Side-chain substitutions in a minibinder against a YgiT-type zinc finger protein

The target was a YgiT-type zinc finger protein from Paenibacillus, possibly just one domain of it. Its site comprised one face of a helix, the neighboring strands and nearby loops, some containing cysteines.

Target sequence: MSYSVATIGKDSEGLMRKSRAKCECGSSAELQYKAKLGRFGIHKVTVFNVPVYSCNGCGNSFMNGSDAKKFAKRIEDAVKSNLIEINFD

Starting binder, 92 residues: QLERFYFRLPYRARGKRRYVVVGNGKNPDGTFTLFFEIRDEFFVLRPDARDPEHVRLFRELYEAVRRARRSGEAGVEEVPEVLERLARAVQQ

In silico complex, binder last:
């Protein structure tokens, strides 16, 4: 298993995630790592350590597009492997 | 045929500003993964590009998303309804 400090905090394209992102409401959103639920068909998967921007203004959250695509793939793969809990990475 | 996209679409429900997140991606094997988030649940679907019903509903979804982007909150309500119809078709 290859694991290194150099991959921590990087998105699926290998770029360092910014600590903040602009929310569509106009406020700043802060990067957090939190558990998030995903569904594939009737199956539910809890994914830990998901990088999510949480907005302080409107209270909503969002992911950048590359992370959202990876999250979707991780959920599908987990269901195919009969897993109900996984880590994002 | 199936276009790649990722959008957050604001709408108002019960006096609160909410978002529908919709996106897709082409996999290396040529299949598509569609994802969307409604009410803090993230859904993953695999529409089949060879299934005419899946293609039709995906195009309907894409057009609903385009209308919502042009109209803002006024156009967003139909997106969850089309998503549910597509999800039912895919799961059959």
């Amino acid at each position: 298993m290859s694991y290194s400090v150099a991959t921590i905090g990087k998105d699926s394209e290998g770029l360092m995630r910014k600590s903040r992102a602009k929310c569509e409401c106009g406020s700043s959103a802060e990067l957090q790592y939190k558990a998030k639920l995903g569904r594939f068909g009737i199956h539910k998967v809890t994914v830990f350590n998901v990088p999510v921007y949480s907005c302080n203004g409107c209270g909503n959250s969002f992911m950048n597009g590359s992370d959202a695509k990876k999250f979707a793939k991780r959920i599908e793969d987990a269901v195919k492997s009969n897993l109900i809990e996984i880590n994002f990475d | 045929q199936l276009e790649r996209f990722y959008f957050r679409l604001p709408y108002r429900a019960r006096g609160k500003r909410r978002y529908v997140v919709v996106g897709n991606g082409k996999n290396p094997d040529g299949t598509f993964t569609l994802f969307f988030e409604i009410r803090d649940e993230f859904f993953v679907l695999r529409p089949d590009a060879r299934d005419p019903e899946h293609v039709r509903l995906f195009r309907e979804l894409y057009e609903a998303v385009r209308r919502a982007r042009r109209s803002g909150e006024a156009g967003v309500e139909e997106v969850p309804e089309v998503l549910e119809r597509l999800a039912r078709a895919v799961q059959q």

All structures and effects described here were computed from models of the interface, not measured. Each mutant was made from the best design so far, called the template, and compared with it.

1. E37Q replaced a glutamate in the binder's third strand that formed a salt bridge with target K36. The predicted effect on binding was strongly unfavorable. No reliable pose emerged, so the glutamine's contacts were unknown. Glutamine has nearly the same shape but no charge, suggesting that the charge pairing mattered.

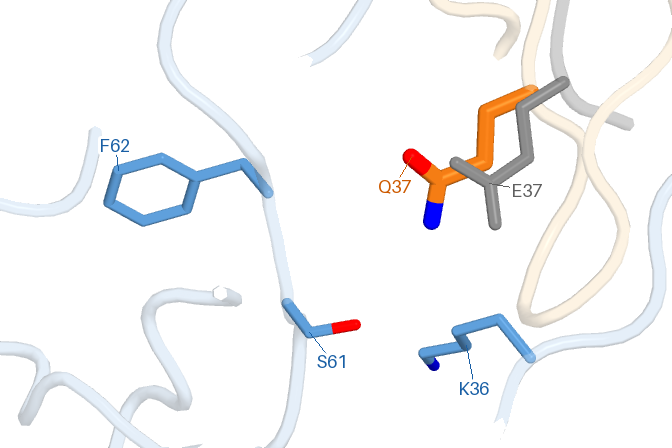
E37Q near target K36, S61 and F62, with the old side chain in gray, the new one in orange and target residues in blue. These views use one predicted model apiece and draw its polar contacts as dashes; the text follows the consensus of the predictions, so the two can differ.

2. R8Y changed a first-strand arginine that lay against target E24 and F62. With it in place, the modelled binder engaged the target less well than the template did. The tyrosine only grazed target M63, while binder Y6 lost its hydrogen bond to the M63 backbone and its contact with target A68. The bulky ring probably fitted poorly and disturbed its neighbor.

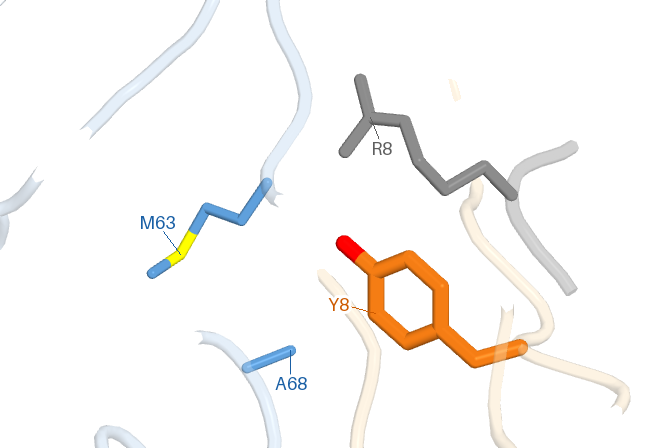
R8Y with target M63 and A68, the old binder laid onto the new pose.

3. G25D added a side chain in the second strand, where glycine had only brushed target K69. The mutant was predicted to bind about as strongly as the template, which was retained. Aspartate rested against K69 without forming a salt bridge. Binder Y19 gained a hydrogen bond to the backbone of target C25, but binder F42 lost its backbone bond to target L37, so the changes may have cancelled.

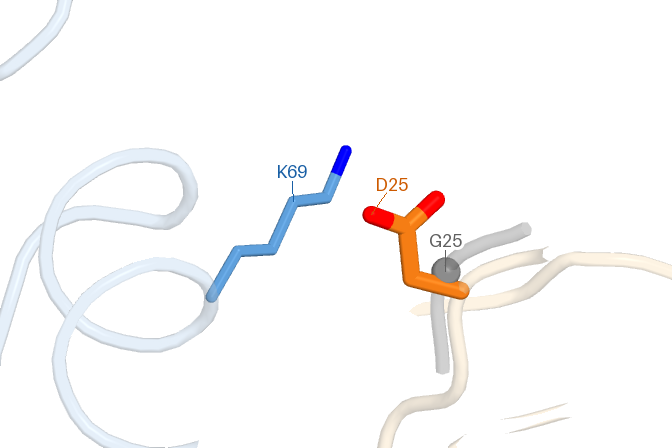
G25D beside target K69.

4. F42W enlarged a fourth-strand phenylalanine whose ring met target F71, A72 and I75 and whose backbone paired with target L37 and R39. The substitution reduced predicted affinity. The model gave no trustworthy placement for the complex, but tryptophan may have been too large for the space between the target's strand and helix.

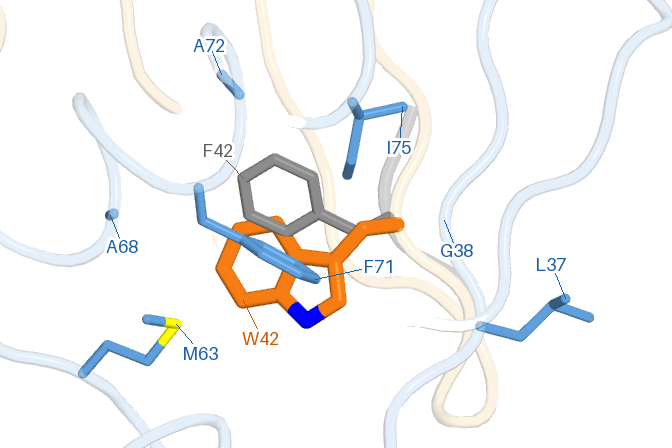
F42W amid target L37, G38, M63, A68, F71, A72 and I75.

5. P10R replaced a first-strand proline that had no consistent contact with the target. The computed effect was unfavorable. Arginine did reach the target, hydrogen bonding to the backbone of E24 and touching C25, so the contacts did not explain the result. Losing the proline's backbone constraint was one possible cost.

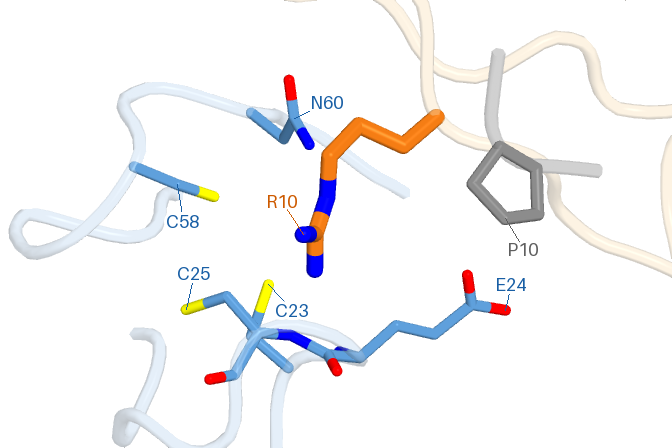
P10R near target C23, E24, C25, C58 and N60.

6. G25Y put an aromatic ring in place of the glycine that skimmed target K69. This mutant engaged the target better in the prediction and became the template. Tyrosine lay along target K69 and K73 and hydrogen bonded to E76, although binder F42 lost its backbone bond to target L37 and its contact with I75. Lysines have long hydrocarbon stems, and the ring probably covered them in a way the short aspartate could not.

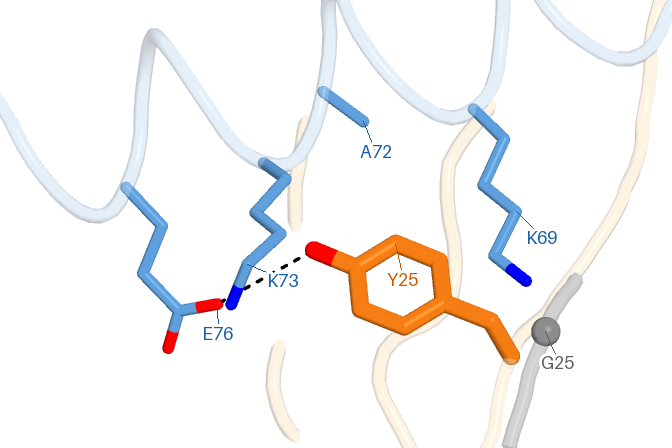
G25Y with target K69, A72, K73 and E76.

7. V44T altered a fourth-strand valine that nestled against target F40, A72 and I75 and shared a backbone hydrogen bond with R39. The mutant was expected to bind far less strongly. No dependable pose was found. Threonine essentially swaps one of valine's methyl groups for a hydroxyl, so the likely problem was burying a polar group in a hydrophobic patch.

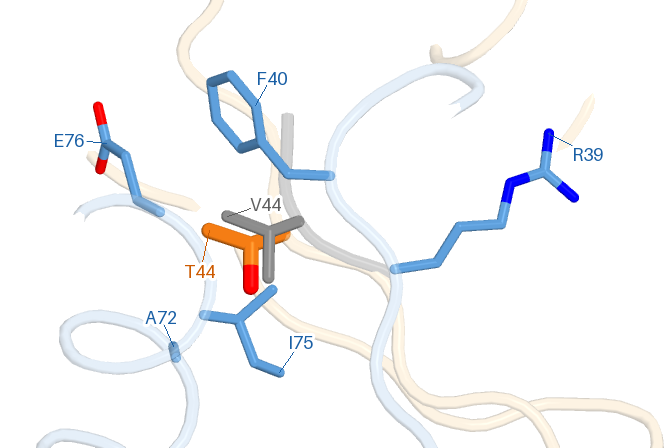
V44T among target R39, F40, A72, I75 and E76.

8. F43T changed the neighboring phenylalanine, which leaned on target R39. The substitution enhanced predicted affinity and joined G25Y in the template. Threonine hydrogen bonded to R39, and binder F42 regained contact with target I75. Side chains alternate sides along a strand, so position 43 faced away from the hydrophobic patch met by 42 and 44. A small, polar, strand-favoring residue apparently suited that side.

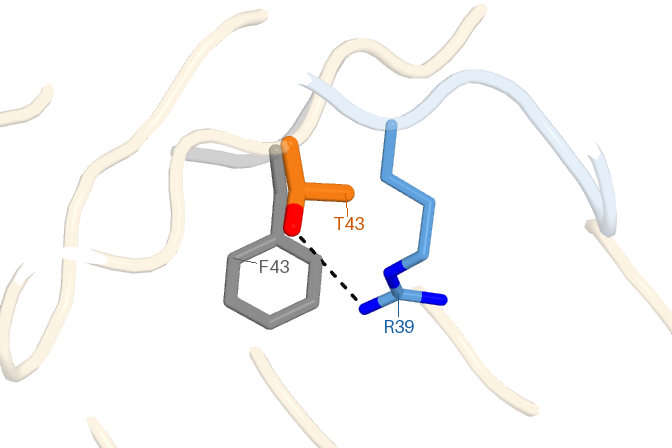
F43T beside target R39.

9. E41V removed a fourth-strand glutamate that made a salt bridge with target R39. The prediction showed essentially no effect, and the substitution was not kept. Valine settled against R39 instead. Either nonpolar contact and good strand propensity compensated for the charge, or this salt bridge had contributed little.

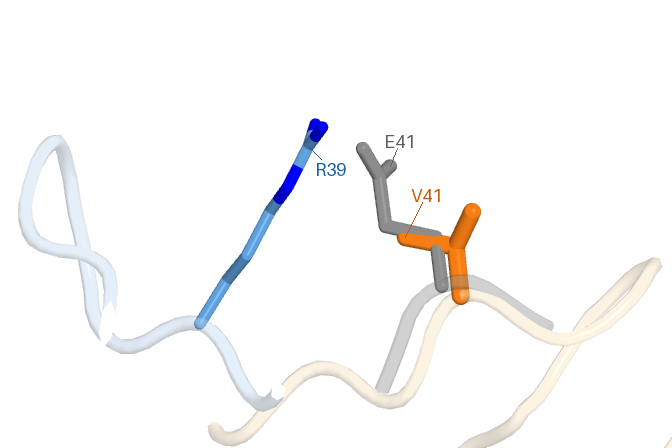
E41V beside target R39.

10. F42T shortened the phenylalanine that contacted target F71, A72 and I75 and paired with the backbone of R39. With threonine there, modelled engagement was far worse than the template's. The complex could not be placed with confidence. Together with F42W, this suggested a need for a hydrophobic side chain of about phenylalanine's size.

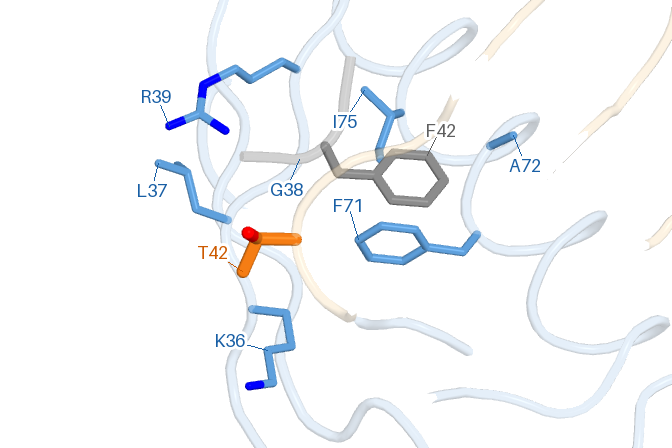
F42T amid target K36, L37, G38, R39, F71, A72 and I75.

11. E37Q was tried again, now on the G25Y+F43T template, where the glutamate still formed its salt bridge with target K36. The mutant was predicted to bind less strongly. This time a pose was obtained, with glutamine hydrogen bonding to K36. A neutral hydrogen bond seemed an incomplete replacement for the charge pair, though the improved template may have cushioned the loss.

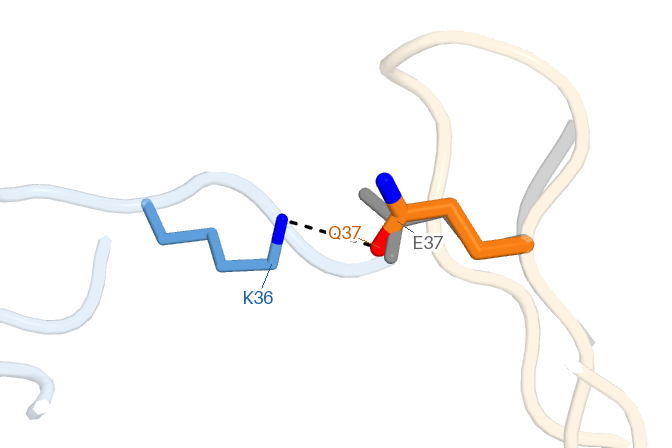
E37Q beside target K36.

12. F35V trimmed a third-strand phenylalanine that covered A68, K69 and A72 on the target helix. The substitution greatly reduced computed affinity. Valine scarcely reached the two alanines, and the pose shifted. Binder F42 traded target A72 and I75 for K36 and M63, binder E41 picked up target L37, and binder Y6 lost its hydrogen bond to target M63. The large ring had probably held the binder in register by filling the space above the alanines.

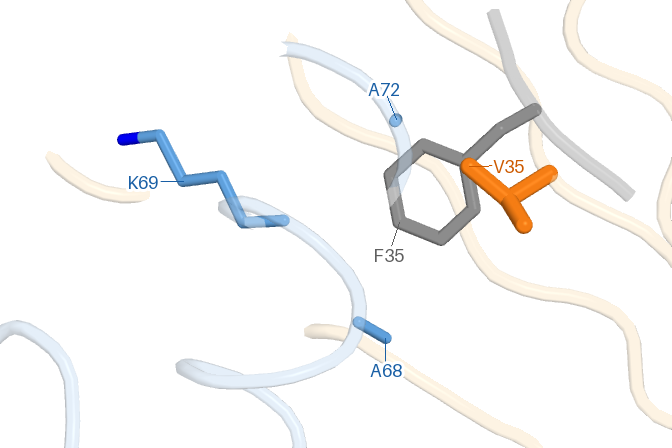
F35V facing target A68, K69 and A72.

13. Q91R changed a glutamine near the end of the binder's second helix that touched target G41. The predicted effect was strongly unfavorable. There was no credible pose, and the modest original contact did not explain so large a loss. Repulsion from nearby target R39 was a possibility.

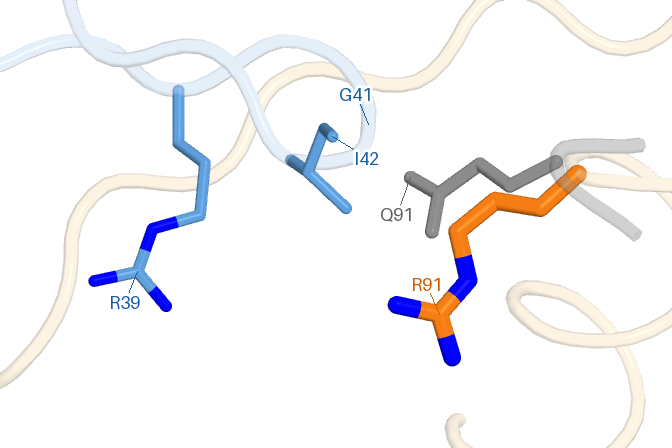
Q91R near target R39, G41 and I42.

14. R8H replaced the arginine that, in this template, formed a salt bridge with target E24 and lay against F62. The modelled mutant engaged the target about as well as the template and was not carried forward. Histidine kept the F62 contact without the salt bridge. Since tyrosine had lost that contact and fared worse, reaching F62 without disturbing binder Y6 seemed more important than charge.

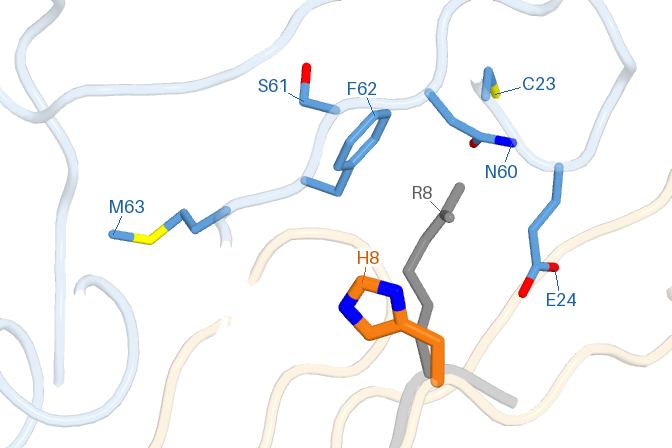
R8H with target C23, E24, N60, S61, F62 and M63.

15. Y19L exchanged a second-strand tyrosine that rested on target E24 and N60. The mutant was predicted to bind more strongly and became the template. Leucine kept both contacts and added target F62. Binder P10 now touched target E24, and binder R17 reached target C25 and C58. The smaller side chain probably let this edge of the sheet settle closer to the cysteine-bearing loops.

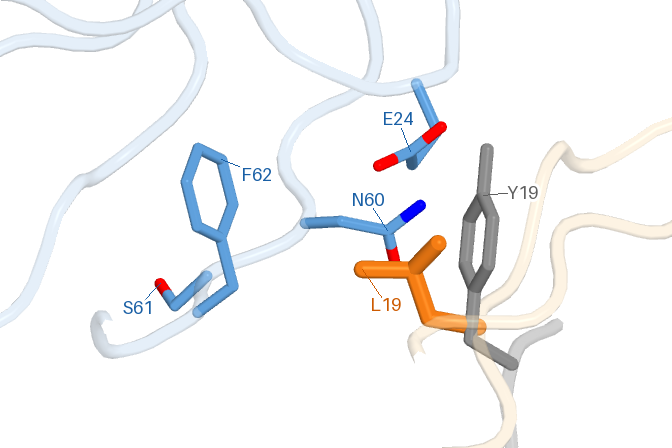
Y19L with target E24, N60, S61 and F62.

16. E3P changed a glutamate in the binder's N-terminal loop that made no lasting target contact. The substitution was about neutral for predicted affinity and was not kept. Proline also stayed clear of the target, consistent with a position outside the interface.

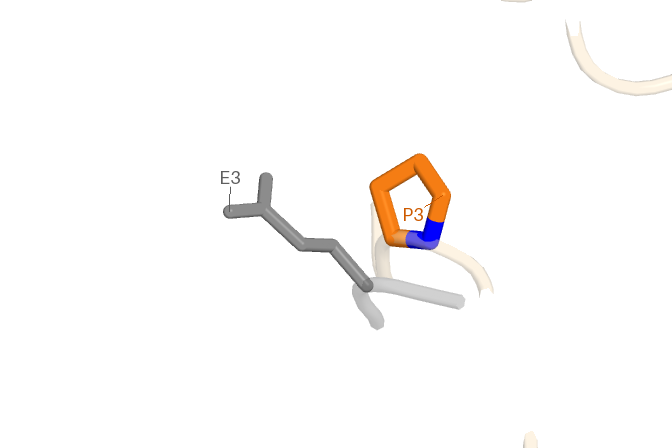
E3P, with no target residue close enough to be drawn.

17. F35E put a carboxylate in place of the ring lying over target A68, K69 and A72. The computed effect was strongly unfavorable. No convincing pose remained. Although K69 offered a possible charge partner, the alanines offered none. Taken with F35V, this pointed to a need for both bulk and hydrophobicity.

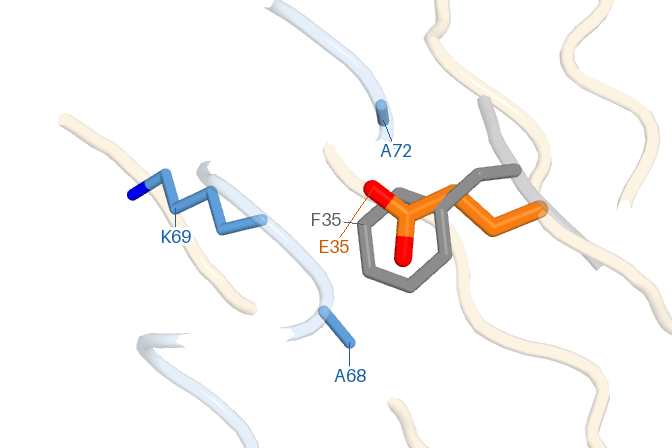
F35E facing target A68, K69 and A72.

The best design was G25Y+F43T+Y19L. It had a confidently modelled interface and was predicted to bind far better than the starting binder.

Final sequence: QLERFYFRLPYRARGKRRLVVVGNYKNPDGTFTLFFEIRDEFTVLRPDARDPEHVRLFRELYEAVRRARRSGEAGVEEVPEVLERLARAVQQ

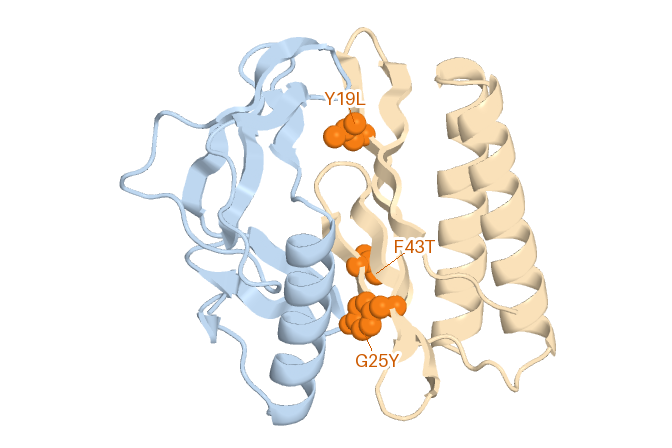
The whole final complex, with the target in pale blue, the binder in pale orange and side chains that differ from the start as orange spheres.

Against this target, the predictions favored a well-fitted hydrophobic center. That meant binder F35 over target A68, K69 and A72, binder F42 against target F71 and A72, and binder V44 against target F40, A72 and I75, with the backbones of F42 and V44 bonded to target R39. Tyrosine at binder position 25 extended this coverage along the target's helical lysines, and in the final model it hydrogen bonded to the backbone of K73.

Around that center, the predictions favored a negative charge at binder position 37 for target K36, a small polar residue at 43 beside target R39, and leucine over tyrosine at 19, next to target F62. Position 8 accepted arginine or histidine, and position 41 glutamate or valine. Binder Y6, R17 and R46 also made contacts, including a salt bridge from R46 to target E76, but were never substituted.

The changes to avoid, by these predictions, were shrinking or adding polarity to binder positions 35 and 42, a hydroxyl at 44, oversized rings at 8 and 42, neutralizing 37, and arginine at 10 or 91.